The binder covered a largely helical, hydrophobic surface on a glycine zipper family protein from Thalassococcus sp. S3. Leucines and isoleucines lay there among small glycines and alanines, with charged residues at the margins.

Target sequence: MLSKLILLAACTEEVDRELVFDGPPGPNAAYDTAYCRGTARTYGVDQLREARQSGALIGGLIGALDADDGDRLDGAIGGAVLGSWAAEQGEFYEIDRARRDILIRCMQGRGHRVIG

Starting minibinder, 73 residues: SPIQQIIIDQLEYIINRIESMLKHKTFSKAIRKLLKELKEHYEDKLAKAKAGIYSPEILVVLDKTVDALDMID

Backbone model:
């Protein structure tokens, strides 16, 4: 039971992970956290979409090239899905970390003593 | 064979174009890796085509590759 709860928490994106305050959270912390998370989540949306699209195009070509005659369409579809996923995952790692940084800075700018 | 030479010429064009894009344009790490993998696949096809091992239908895939590179470039 406990290990399953830990695994669910470990799947949390960095922007959603609980903030660590230096002392008790101040007034408006809950409202400001929700606001700052919303602001942080706008970062990188276009970059993720572009990565999915370019990854699908390139991955589809690679998949078609690897496929046997008669299987090229299936190869292209599988390659596009894999390429889209791989490209998005590569971008998301950096974007997720940047979103966390934006969240922390947003909270600090609103007067909260966030340390992590 | 004239068809063989057409395939070789198109493969060389595409390989050189990917090389130029990787050299002169900014891409994310993930997209750069995929472009390098695509280039490697075409380098293998080029070696085979020079040895007489090719399918004429590859010309359709080569045309689609140029279209995709135009969209990404």
């Amino acid at each position: 039971m406990l290990s399953k709860l830990i695994l669910l928490a470990a799947c949390t994106e960095e922007v959603d992970r609980e903030l660590v305050f230096d002392g008790p959270p101040g007034p408006n912390a809950a409202y400001d956290t929700a606001y700052c998370r919303g602001t942080a989540r706008t970062y990188g949306v276009d970059q993720l979409r572009e990565a999915r699209q370019s990854g699908a195009l390139i991955g589809g070509l690679i998949g078609a090239l690897d496929a046997d005659d008669g299987d090229r369409l299936d190869g292209a579809i599988g390659g596009a899905v894999l390429g889209s996923w791989a490209a998005e995952q590569g971008e998301f790692y950096e974007i997720d970390r940047a979103r966390r940084d934006i969240l922390i800075r947003c909270m600090q700018g609103r007067g909260h003593r966030v340390i992590g | 064979s004239p068809i063989q030479q057409i395939i070789i010429d198109q493969l060389e064009y595409i390989i050189n174009r990917i090389e130029s894009m990787l050299k002169h344009k900014t891409f994310s790490k993930a997209i750069r890796k995929l472009l390098k993998e695509l280039k490697e696949h075409y380098e293998d096809k080029l070696a085979k085509a020079k040895a007489g091992i090719y399918s004429p239908e590859i010309l359709v895939v080569l045309d689609k590759t140029v279209d995709a590179l135009d969209m990404i470039d």

All structures and effects described here were predicted by a structural model and, though plausible, have not been verified by experiment.

At the outset, the binder's second helix ran along target Ile58, Leu61, Ile62 and Leu65, while its third helix covered the same stretch from target Ser54 to Leu65.

## Trial 1: Positions 34, 45 and 72

L34W, K45I and I72L together ranked far worse than the start. Binder Leu34 and Ile72 had both rested on target Ile58, while Lys45 only grazed the target. The variant could not be placed with confidence. Tryptophan may have crowded the interface, but its effect was not isolated.

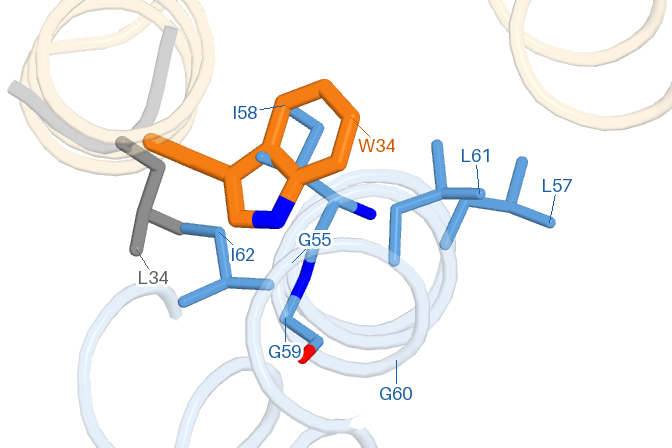
L34W laid onto the earlier pose, with the old side chain gray, the new one orange and target residues, including Ile58 and Ile62, blue. Throughout, dashed lines are the polar contacts of just the one model drawn; the text counts only contacts that most of the models share.

## Trial 2: Aromatics in helix 2

L35F, L38W and K45Q were predicted to weaken binding greatly. Binder Leu35 had touched target Ile58, and Leu38 had nestled among target Ile58, Leu61 and Ile62. No reliable pose emerged, perhaps because the rings were too large for that space.

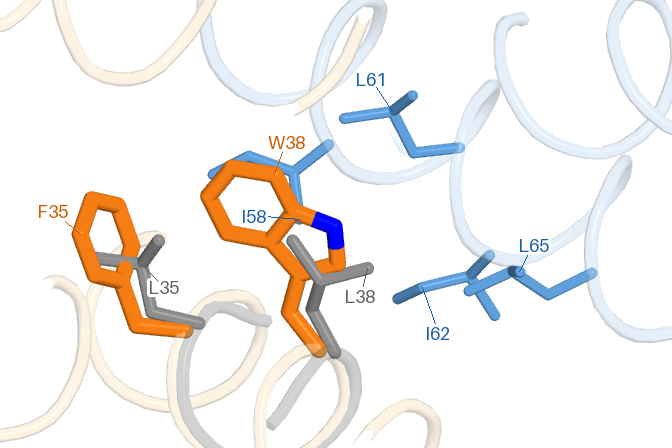
L38W and L35F overlaid on the earlier pose, beside target Ile58, Leu61 and Ile62.

## Trial 3: Positions 41, 64 and 65

H41R, K64A and T65A ranked better and became the working design. In helix 2, binder His41 had hydrogen-bonded to target Asp66; Arg41 formed a salt bridge with it and leaned on target Ile62. In helix 3, Ala65 kept threonine's contact with target Leu61, which Ala68 now also reached. Binder Ser55 gained a hydrogen bond to target Asp69. The charge pairing was a plausible cause, although the alanines may have contributed.

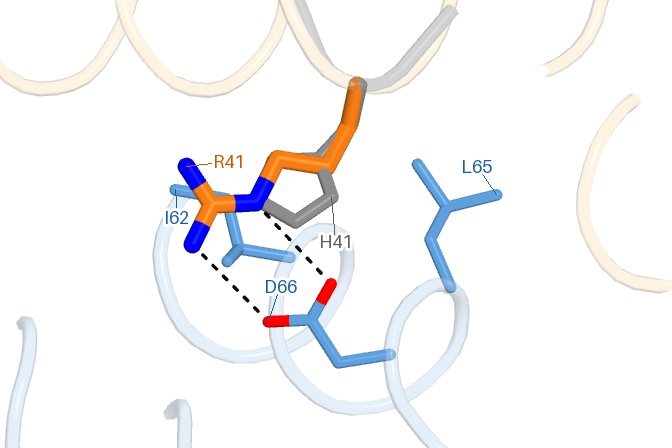
H41R with target Ile62, Leu65 and Asp66.

## Trial 4: Positions 30, 37 and 72

With A30R, E37Q and I72R, the design was far less likely to bind, by the model, and had no dependable pose. Binder Ala30 had sat against target Ala87, and Ile72 against target Ser54, Leu57 and Ile58. Long, charged arginines probably suited these mostly nonpolar sites poorly.

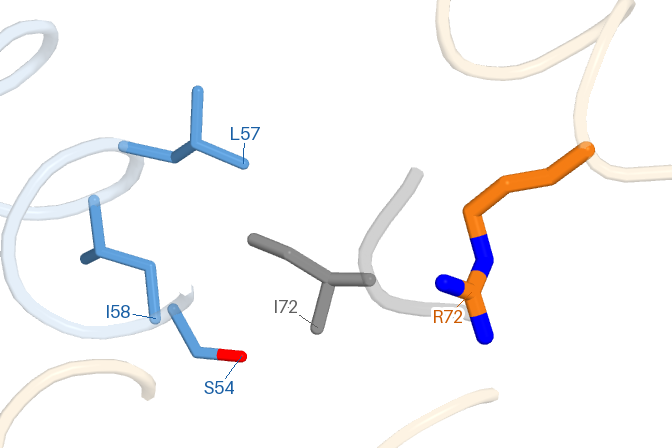
I72R superimposed on the earlier pose, near target Ser54, Leu57 and Ile58.

## Trial 5: Threonine in helix 1

L11T was expected to help and was carried forward. Neither leucine nor threonine at this binder position made lasting contact with the target, so the contacts did not explain the gain.

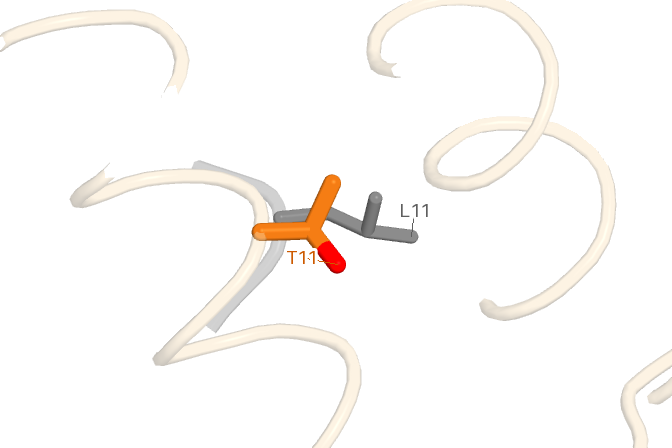
L11T, with no target residue close enough to draw.

## Trial 6: Hydrophobic exchanges

L38V, Y42L and I72L left the ranking about level and were not kept. The shorter binder Val38 retained target Ile62 but lost Ile58 and Leu61. Leu42 still met target Leu65, and Leu72 gave up target Leu57. New contacts from binder Leu34 and Arg41 to target Ile62 may have offset the losses.

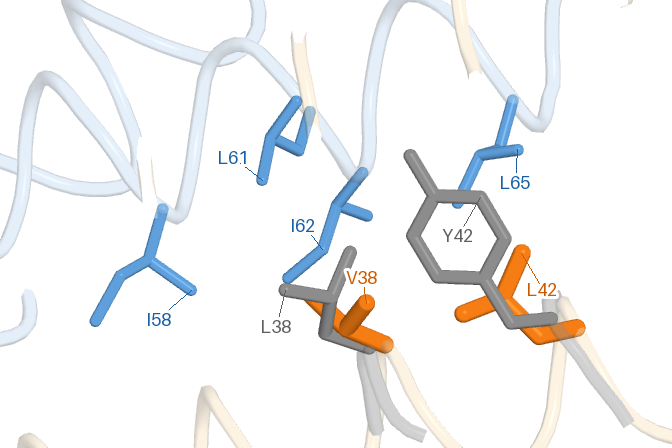
L38V and Y42L with target Ile58, Leu61, Ile62 and Leu65.

## Trial 7: Positions 34 and 61

L34V and V61L were expected to hurt badly. Binder Leu34 had reached target Ile58, and Val61 in helix 3 had fitted against target Ala64 and Leu65. Shortening one and lengthening the other may have spoiled the fit, but there was no trustworthy pose to show how.

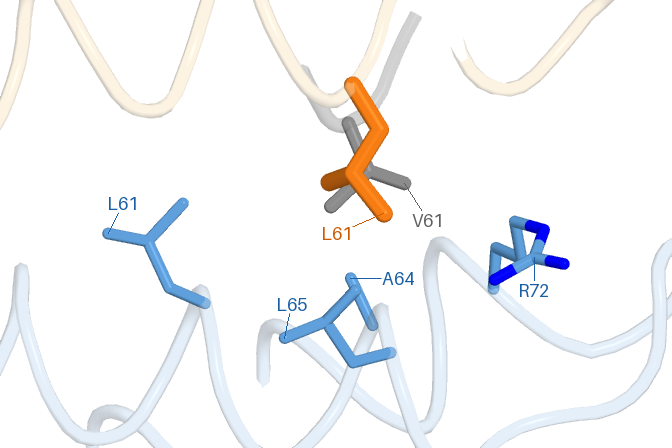
V61L with target Leu61, Ala64, Leu65 and Arg72.

## Trial 8: Positions 31 and 41

I31T with the reversion R41H ranked far worse, leaving the binder's placement uncertain. Binder Ile31 had covered target Ser54 and Ile58, and Arg41 had paired with target Asp66. Reduced hydrophobic surface, the loss of a dependable positive charge, or both could have been responsible.

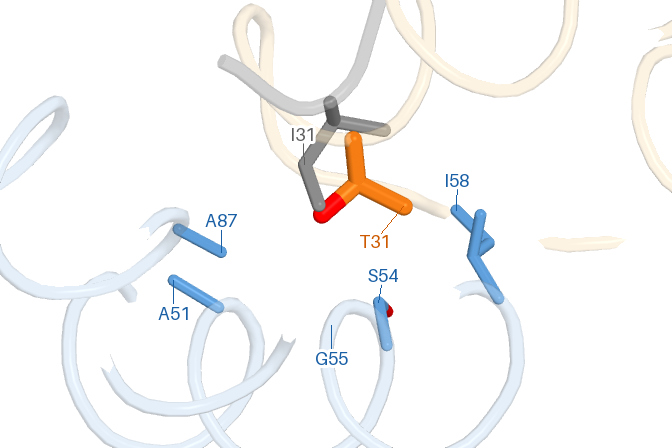
I31T with target Ser54, Ile58 and Ala87.

## Trial 9: Positions 42, 57 and 65

Y42L, E57V and A65I were predicted to weaken binding. In helix 3, binder Glu57 had formed a salt bridge with target Arg72 and a hydrogen bond to the backbone of target Gly70. Valine could make neither, though it removed a like charge beside target Asp69. The bulkier binder Ile65 added contact with target Leu65, while Leu38 lost target Leu61 and Ile72 lost target Ser54. Either the polar losses or the shifted packing could have mattered.

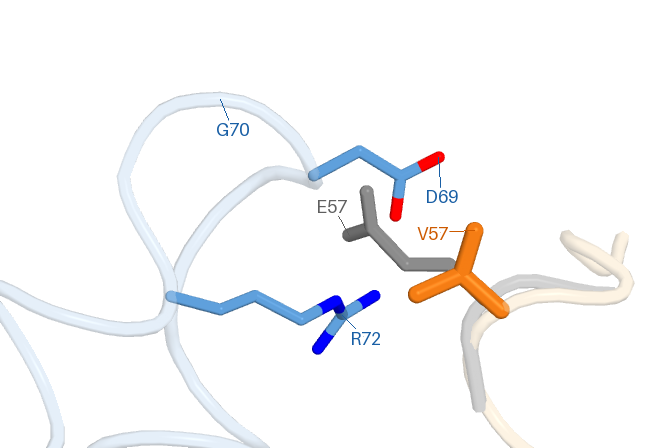
E57V with target Asp69, Gly70 and Arg72.

## Trial 10: Added leucines

E37L and A68L made the design less likely to bind, by the model. Binder Leu37 settled on target Ile62, which glutamate had only brushed, and position 68 moved from target Leu57 to Leu61. Binder Ser28 gained a hydrogen bond to target Glu91, but Arg41 left target Leu65. The extra bulk may have disturbed the existing fit.

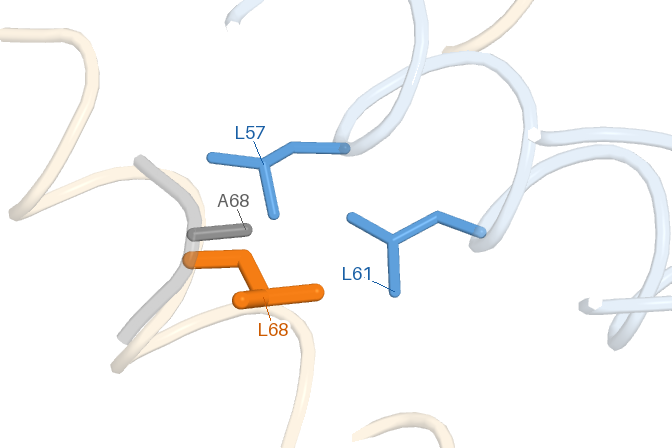
A68L with target Leu57 and Leu61.

## Trial 11: Glutamine at 41

On its own, R41Q was predicted to weaken binding sharply, and no convincing pose remained. Binder Arg41 had lain along target Leu65 while pairing with target Asp66. Glutamine is shorter and neutral, which suggested that arginine's charge, reach or both were important.

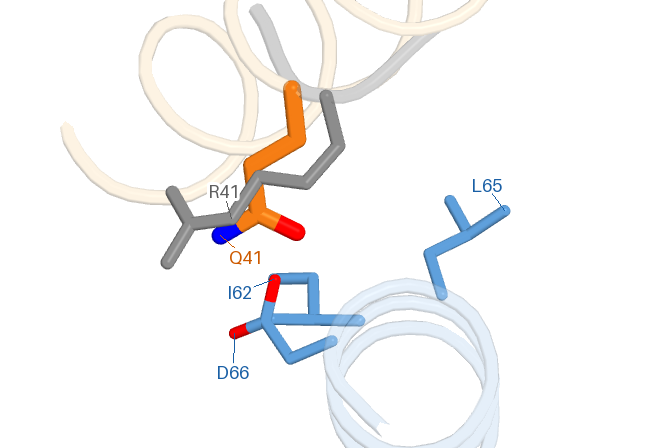
R41Q laid onto the earlier pose, with target Ile62, Leu65 and Asp66.

## Trial 12: The start of helix 2

A30E and I31A ranked far worse, and the complex could not be modelled confidently. Binder Ala30 had faced target Ala87, an unpromising partner for a carboxylate, and alanine at 31 probably covered less of target Ser54 and Ile58. The two effects could not be separated.

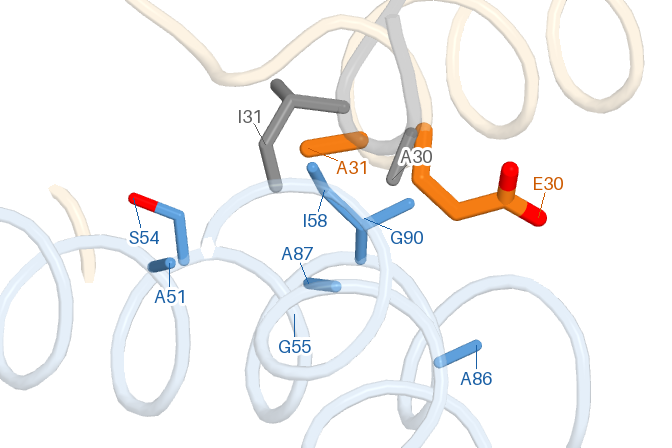
I31A and A30E with target Ser54, Ile58, Ala87 and Gly90.

## Trial 13: Positions 27 and 42

F27H and Y42L were predicted to strengthen binding and entered the working design. Binder loop position 27 had no stable target contact before or after, and Leu42 met target Leu65 as tyrosine had. Elsewhere, binder Ser28 hydrogen-bonded to target Glu91, Ala30 reached target Gly90 and Leu34 reached target Gly83, while Ile31 lost target Ile58 and Ala68 lost target Leu57. This suggested a reseating of the binder, for which neither change could be credited alone.

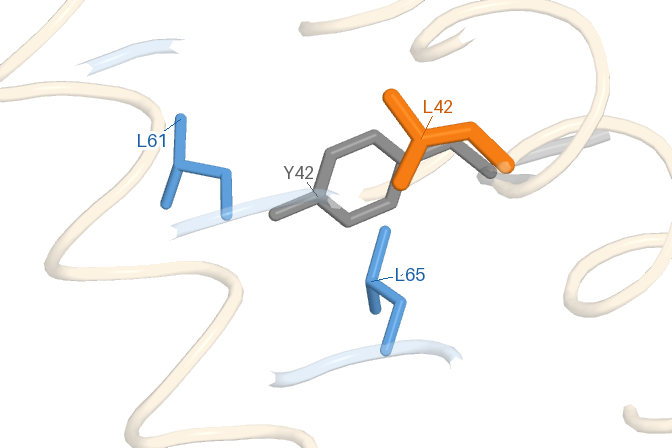
Y42L with target Leu61 and Leu65.

## Trial 14: Positions 28, 38 and 71

S28D, L38A and M71G were expected to hurt. In the binder's loop, Asp28 replaced the hydrogen bond to target Glu91 with a close approach of like charges. Ala38 kept target Ile62 but lost Ile58 and Leu61, and Gly71 scarcely reached target Leu57, which methionine had covered. Each was a plausible cost.

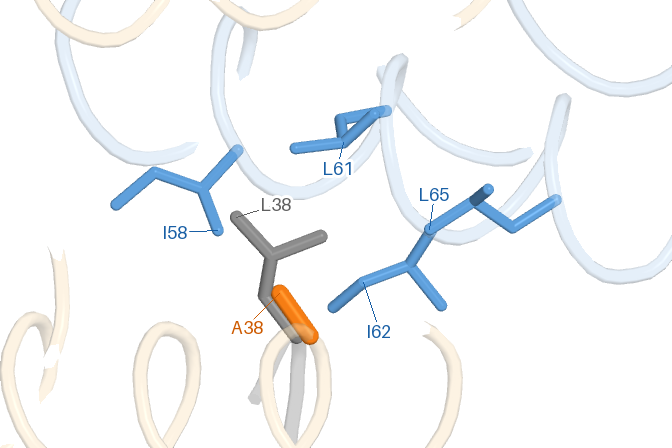
L38A with target Ile58, Leu61, Ile62 and Leu65.

## Trial 15: Glutamine at 29

K29Q ranked about the same and was not adopted. Binder Lys29, early in helix 2, had only skimmed target Glu94, and glutamine made no persistent contact. The opposite charges apparently contributed little.

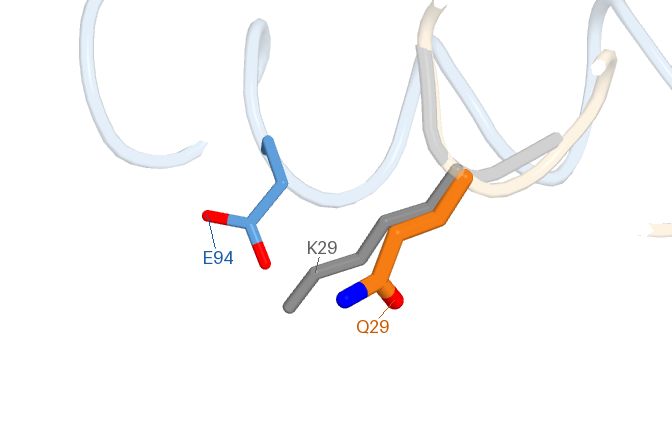
K29Q with target Glu94.

## Trial 16: Tyrosine at 45

K45Y left predicted binding essentially unchanged, so lysine stayed. In helix 2, binder Lys45 had hydrogen-bonded to the backbone of target Leu65 but sat near the positive target Arg72. Tyrosine lost the bond and removed the like charge, effects that may have cancelled.

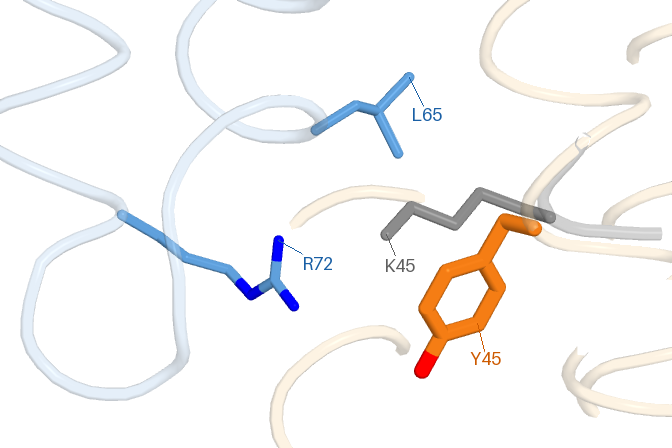
K45Y with target Leu65 and Arg72.

## Trial 17: Positions 35 and 58

L35P and I58Q made binding far less likely, by the model, and gave no credible pose. Binder Leu35 had touched target Ile58, and the binder's own Ile58, in helix 3, had touched target Leu65. Proline may have distorted helix 2, while glutamine brought a polar group to a hydrophobic contact.

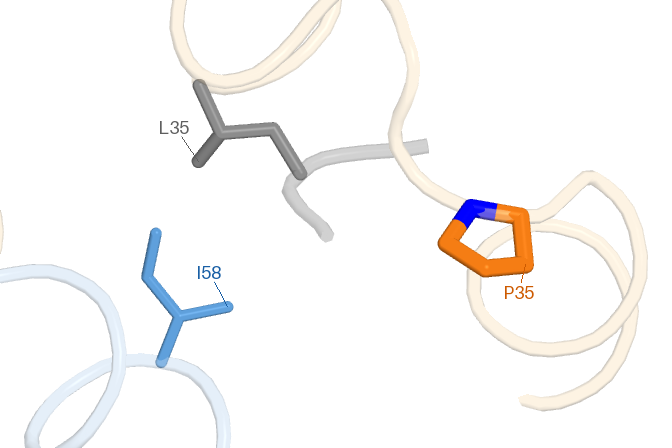
L35P overlaid on the earlier pose, beside target Ile58.

## The resulting design

The best design came from trial 13. It carried L11T, F27H, H41R, Y42L, K64A and T65A, ranked far better than the start and had a confidently predicted interface.

Final sequence: SPIQQIIIDQTEYIINRIESMLKHKTHSKAIRKLLKELKERLEDKLAKAKAGIYSPEILVVLDAAVDALDMID

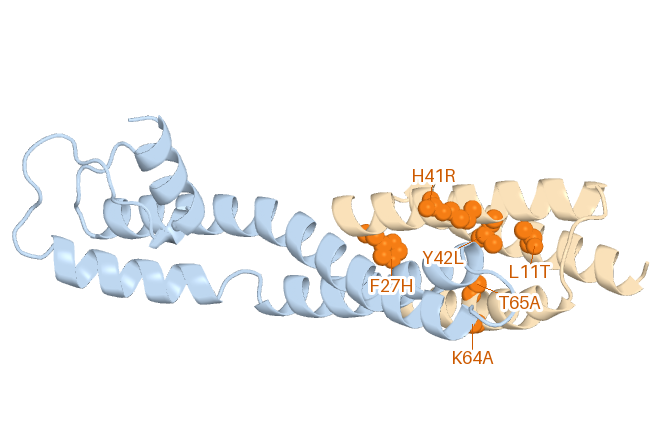
The whole final complex, with the target pale blue, the binder pale orange and side chains that differ from the start as orange spheres.

## What this target wanted

The predictions favored medium-sized aliphatic side chains over the target's hydrophobic stretch from Leu57 to Leu65. The binder supplied Leu34, Leu35, Leu38 and Leu42 from helix 2, and Ile58, Val61, Met71 and Ile72 from helix 3, with Ile31 beside target Ser54. Alanine suited binder position 30, against target Ala87 and Gly90, and position 65, against target Leu61.

The clearest polar preference was for binder Arg41 opposite target Asp66. Binder Ser28 and Ser55 offered hydrogen bonds to target Glu91 and Asp69, though neither was tested alone. Binder positions 29 and 45 tolerated the substitutions tried, and Thr11 was favored away from the interface.

The predictions argued against losing Arg41. With less certainty, because the changes came in groups, they also disfavored large aromatics at binder positions 34, 35 and 38, charges at 30 and 72, smaller residues at 31, an acid at 28, and proline within helix 2.